Q: The target is a sigma-70 family RNA polymerase sigma factor from Clostridium, possibly just one domain, and the starting design is a 90-residue minibinder.

Target: MNTNDEFRRVEAMLYNYKNTLAEIKILKRDLEILENDYRGTGAISYEEKTGKTNAFSSEVENEVIKRAEKIQRLKNKIRLKEIEIENIDDAIESLLDDEQLLVKERYFNKKSNKHVANLFNVAEQTACDYKSKVINKLMPLLISNSDYIQK

Starting design: NELVEQIEQQLEENEEELEEPESEEARQEAETLELMRRYILRLIRRYREVRESGGSGEGEEEAQRLRARIRRLFFRYQEYIERLRRIESQ

A model of the two together, with the target as the first chain:
């Protein structure tokens, strides 16, 4: 991955910060529903009338395994997103106050470069250069062997 | 553990060896290095806190994740040290 790709990846992470937070909330609610449905299914699930215990038991085991795998995949997805948010929060905490404000306005609140330039009382090119310096500072914190560690 | 203590010691030694930057390019790299150093040290403190809180399954998993992240960031920190040295040797 080259430096331009890393730069754009950091920008995307920051730009999607609020969306990622919302996704975590939605996924946690989905997980809660799935876990409650599993419990309810286990309570209701089985036909006593069949008499075909081996075939019925094997089909039930397959459904339990599939549901458990879905729950685990959802838990892992939530965990990965939570780790991404924790990493962003930790990295931003290390920035100077003005740098944190820039990230919040430009990326979290999705304000224009012109808005940021007005906020800092500087020319638009100066705001653009400052933004680039901030992203460059965040790159080693947020893009640490991400291709090697992707899951 | 000993890896984390070695990393902490190396961070202190590298900071003591760094000189004031003489160019804007070197200044920017030095700022990034200081950011990385503070970040890694904060992770080390959190790692130690998690270890002191006990050995539950969740605590052990978090400690292992923190240790891995500390190791990865320290590797990147060493790369940035070498970048700064190249800039200053120009």
């Amino acid at each position: 991955m080259n430096t331009n790709d890393e730069f754009r990846r950091v920008e995307a992470m920051l730009y999607n910060y609020k969306n990622t937070l919302a996704e975590i909330k939605i996924l946690k609610r989905d997980l809660e529903i799935l876990e409650n449905d599993y419990r309810g299914t286990g309570a209701i699930s089985y036909e006593e009338k069949t008499g075909k215990t081996n075939a019925f038991s094997s089909e039930v085991e397959n459904e339990v395994i599939k549901r458990a795998e879905k729950i685990q995949r959802l838990k892992n997805k939530i965990r990965l997103k939570e780790i991404e948010i924790e990493n962003i929060d930790d990295a931003i905490e290390s920035l100077l106050d003005d740098e944190q404000l820039l990230v919040k306005e430009r990326y979290f609140n999705k304000k224009s470069n012109k808005h940021v330039a007005n906020l800092f009382n500087v020319a638009e090119q100066t705001a653009c250069d400052y933004k680039s310096k901030v992203i460059n500072k965040l790159m080693p914190l947020l893009i640490s062997n991400s291709d090697y560690i992707q899951k | 553990n000993e890896l984390v203590e070695q990393i902490e010691q190396q961070l202190e030694e590298n900071e003591e060896e760094l000189e004031e930057p003489e160019s804007e390019e070197a200044r920017q790299e030095a700022e990034t290095l200081e950011l990385m150093r503070r970040y890694i040290l904060r992770l080390i403190r959190r790692y130690r806190e998690v270890r002191e809180s006990g050995g539950s399954g969740e605590g052990e998993e978090e400690a292992q994740r923190l240790r891995a992240r500390i190791r990865r960031l320290f590797f990147r920190y060493q790369e940035y040290i070498e970048r700064l040295r190249r800039i200053e040797s120009q």

How does the binder sit?

A: Its second and third helices lie against a mostly helical site. The binder's L35, M36, Y39 and L73 gather around the target's L141, with Y80 against neighbouring P140. Around them, binder E31 and R46 form salt bridges with target K137 and D90, and binder R69 hydrogen-bonds to target N87. Every structure and binding effect described here is computed, not measured.

Q: What does the replacement R46K do?

A: The ranking hardly moves. On the second helix, lysine keeps arginine's positive charge and its salt bridge to the target's D90. Binder T32 also gains a contact with target P140, but the starting design stays in place.

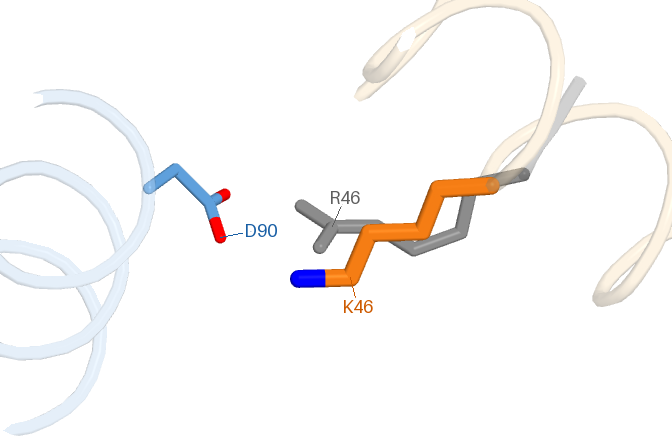
R46K beside target D90, with the old side chain gray, the new one orange and target residues blue. Throughout, dashed lines are the polar contacts of just the one model drawn; the text goes by what most predictions agree on, which may be fewer bonds.

Q: And L73Q?

A: It ranks worse and is dropped. Leucine on the third helix rests against the target's L141, whereas with glutamine the binder has no reliable predicted placement. A polar amide probably suits that hydrophobic spot poorly.

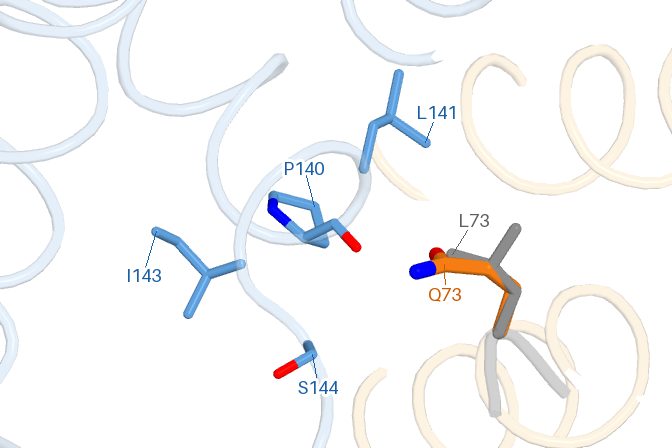
L73Q with target P140, L141, I143 and S144.

Q: What about M36R together with R42Q?

A: The pair underperforms badly in silico, and neither is kept. On the second helix, M36 covered the target's P140 and L141, while R42 hydrogen-bonded to S94 and the backbone of D90. The new pose is too uncertain to interpret. A charge on the hydrophobic patch is a plausible cause, but the two effects cannot be separated.

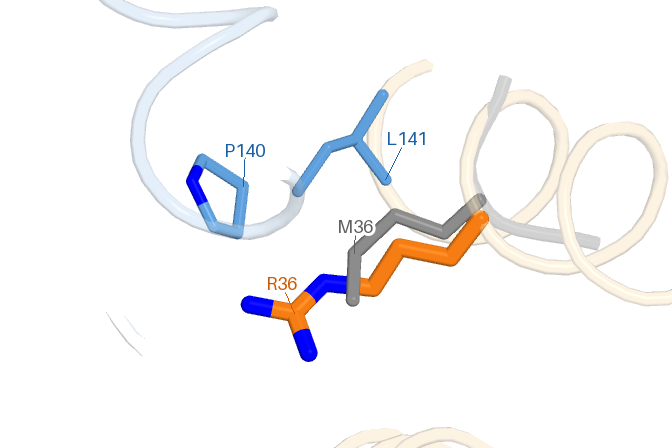
M36R with target P140 and L141.

Q: How does L35T fare?

A: The modelled interaction gets stronger, making this the best design so far. Leucine on the second helix touched the target's S94, K137 and L141, while threonine touches only S94. Meanwhile binder Q28, T32 and R42 gain contacts with target K133, K137 and E93, respectively. The smaller side chain may let the helix settle closer.

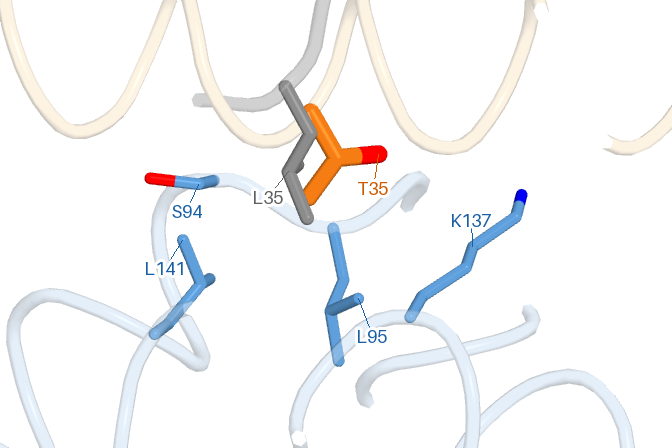
L35T with target S94, L95, K137 and L141.

Q: What does R46K do now that T35 is in place?

A: This time it ranks better and is carried forward. Lysine retains the salt bridge to the target's D90 and also nestles against that residue. Perhaps T35 positions the helix to suit the shorter side chain; a replacement's value can depend on its surroundings.

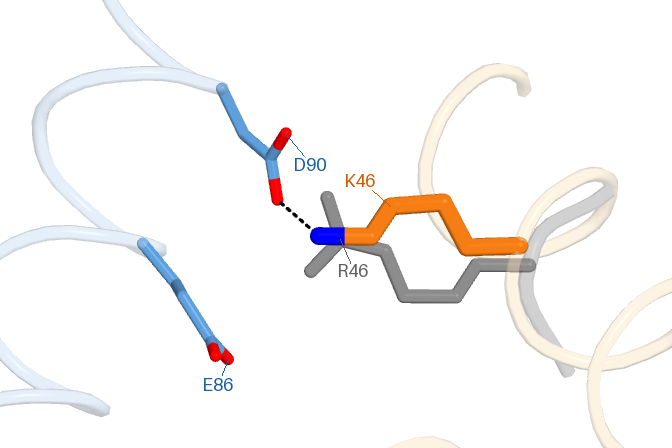
R46K with target E86 and D90.

Q: What happens with Y39K?

A: The modelled interaction gets much weaker, so tyrosine stays. Its ring, on the second helix, lay across the target's D90, A91 and L141, and its backbone hydrogen-bonded to S94. Lysine forms salt bridges with D90 and E93 in a different binder pose. Those ion pairs apparently cannot make up for the ring's broad nonpolar surface.

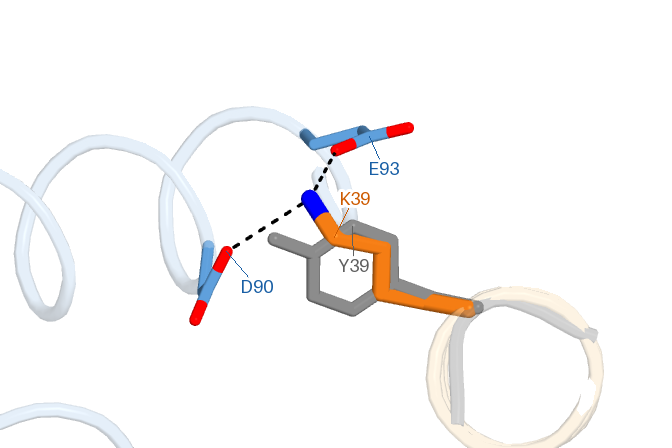
Y39K with target D90 and E93, the old binder laid onto the new pose.

Q: And E31W?

A: That ranks far worse and is set aside. Glutamate on the second helix paired with the target's K137. Tryptophan leans against the same lysine but offers no opposite charge, which likely explains the loss.

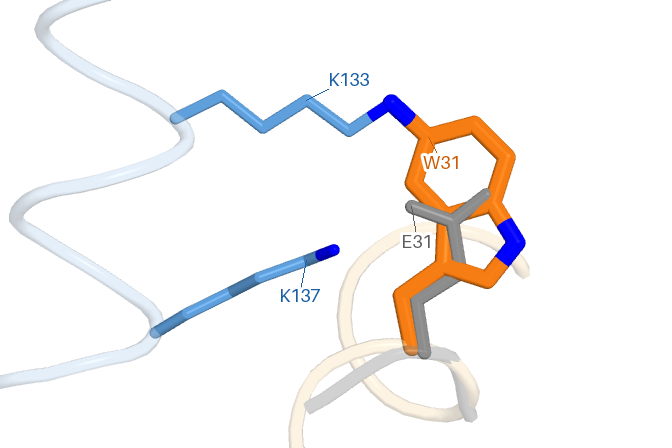
E31W with target K133 and K137.

Q: What comes of R69Q?

A: It outperforms the best design so far in silico and takes its place. Arginine on the third helix lay against the target's N87 and hydrogen-bonded to both it and the backbone of L141. Glutamine keeps only the N87 hydrogen bond. The contacts alone don't explain the gain, though a compact, neutral amide is a natural partner for asparagine.

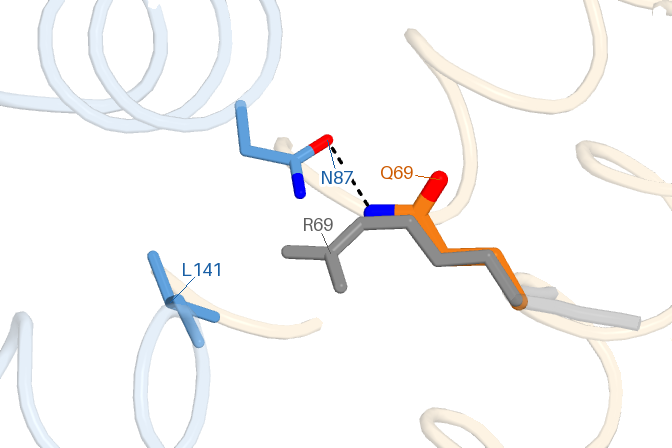
R69Q with target N87 and L141.

Q: How about R42V with L73I?

A: The modelled interaction is essentially unchanged, and neither is adopted. Valine still touches the target's D90 and E93 but loses arginine's salt bridge to D90. Isoleucine, like leucine, meets target L141. Elsewhere, binder R45 pairs with E93 and K46 lies closer against D90, while binder T35 and Y39 lose contacts with S94. Gains and losses may cancel.

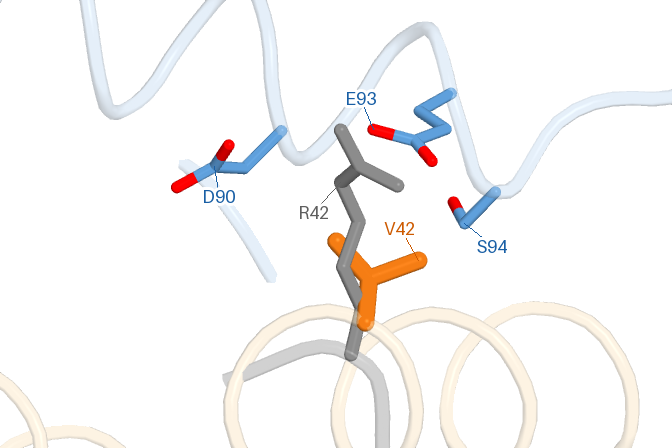
R42V with target D90, E93 and S94.

Q: What does T35I do?

A: It underperforms by a wide margin in silico, so threonine remains. Isoleucine extends threonine's contact with the target's S94 to L95 and K137 as well. Since threonine also outranked leucine, the position seems to favor something small or polar over added hydrophobic bulk.

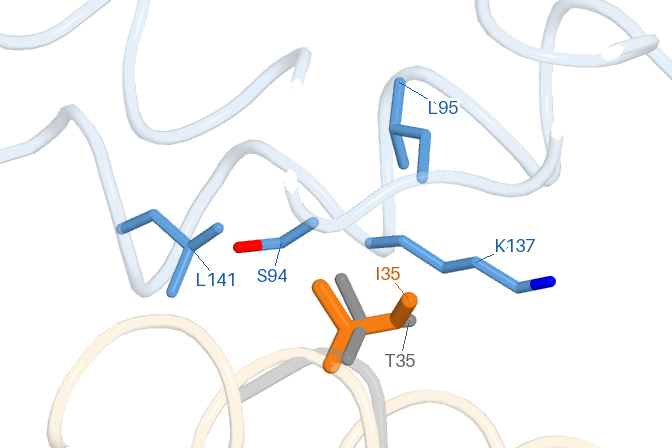
T35I with target S94, L95, K137 and L141.

Q: And E79D?

A: It ranks about the same and is not kept. This shortens an acidic side chain on the third helix, and neither version makes lasting contact with the target.

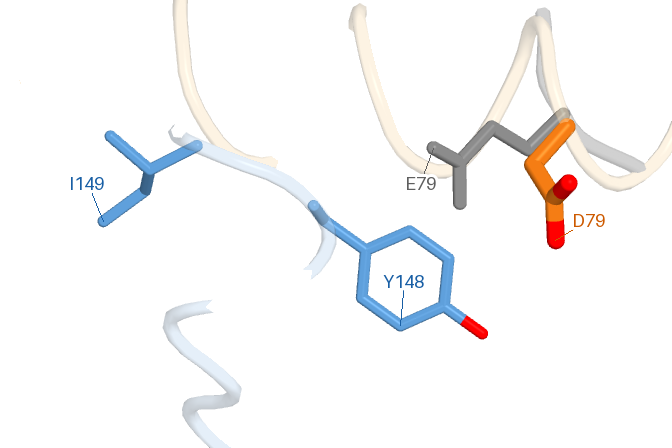
E79D with target Y148 and I149.

Q: Does F75V change anything?

A: The modelled interaction holds level, and F75 stays. Neither the ring nor the smaller valine consistently reaches the target from this third-helix position.

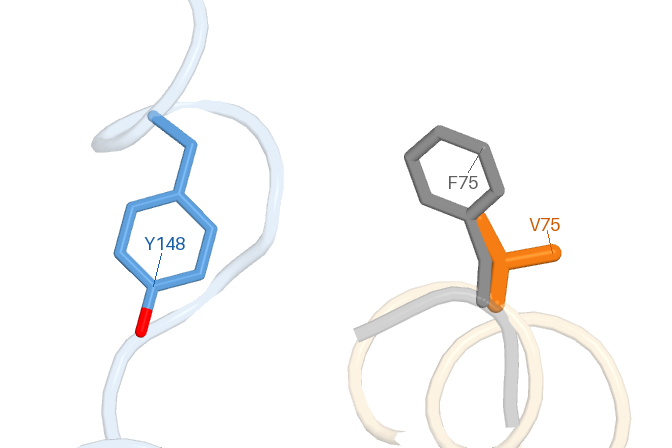
F75V with target Y148.

Q: What about E15L?

A: The two designs rank alike, so glutamate is retained. The position is on the first helix, where neither residue engages the target. Binder R76 loses a hydrogen bond to the backbone of target P140, without apparent cost.

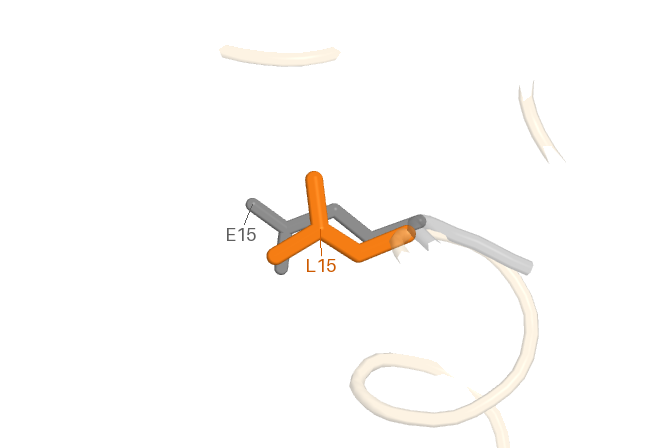
E15L, with no target residue close enough to be drawn.

Q: How do T32I and Y39F do together?

A: They rank better, and both join the best design so far. On the second helix, T32 only grazed the target's N136, K137 and P140, whereas isoleucine sits against N136 and K137. Phenylalanine preserves tyrosine's contacts with D90, A91 and L141 and its backbone hydrogen bond to S94, so the hydroxyl looks dispensable. Fuller packing at 32 may help, but neither replacement is tested alone.

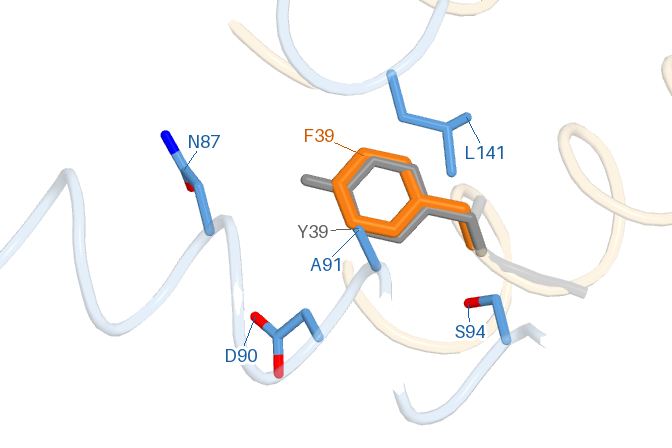
Y39F with target N87, D90, A91, S94 and L141.

Q: And K46L?

A: The modelled interaction gets weaker, and lysine stays. Its salt bridge to the target's D90 gives way to a faint touch from leucine. With arginine and lysine both making that bridge, positive charge appears to be what matters.

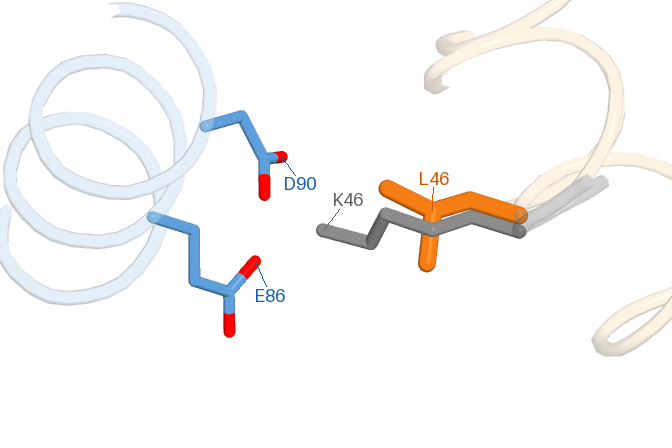
K46L with target E86 and D90.

Q: What does Y77F do?

A: There is no appreciable shift in rank, and tyrosine is kept. With or without its hydroxyl, this third-helix ring has no persistent contact with the target.

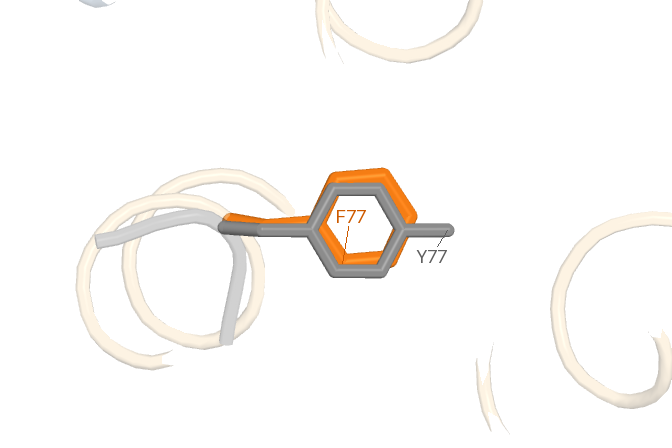
Y77F, with no target residue close enough to be drawn.

Q: Which design is best overall?

A: The one carrying T32I, L35T, Y39F, R46K and R69Q. It ranks far better than the start, and its interface is predicted with confidence.

Final design: NELVEQIEQQLEENEEELEEPESEEARQEAEILETMRRFILRLIRKYREVRESGGSGEGEEEAQRLRAQIRRLFFRYQEYIERLRRIESQ

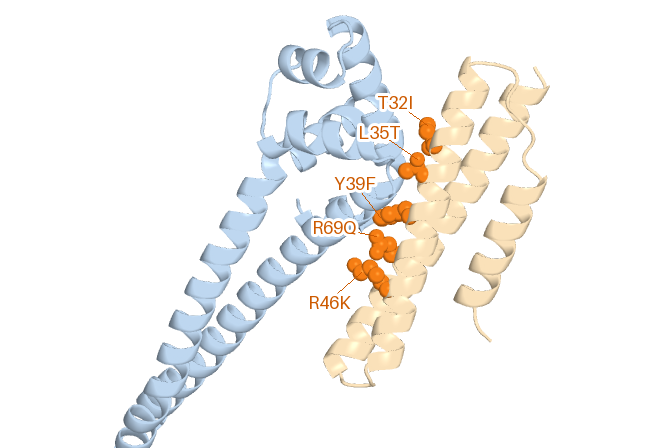
The whole final complex, with the target pale blue, the binder pale orange and side chains that differ from the start as orange spheres.

Q: So what does this target want from a binder?

A: The predictions favor nonpolar cover for the target's P140 and L141, supplied by the binder's M36, F39 and Y80, with an aromatic ring at 39. Binder position 73 also seems to need a hydrophobic residue, although it has no clear contact in the final model.

Around that centre, they favor an acid at binder 31 for target K133 and K137, a positive charge at 46 for D90, preferably lysine, and glutamine at 69 for N87. Small, polar threonine suits position 35 beside S94, and isoleucine at 32 does well in company with F39. Binder R38 and R76 add hydrogen bonds to the target's backbone, though neither is varied, while the replacements at 15, 75, 77 and 79 make little difference.

The predictions argue against hydrophobic bulk at 35, lysine at 39, glutamine at 73, the combination of M36R and R42Q, and trading the salt bridges at 31 or 46 for nonpolar contact.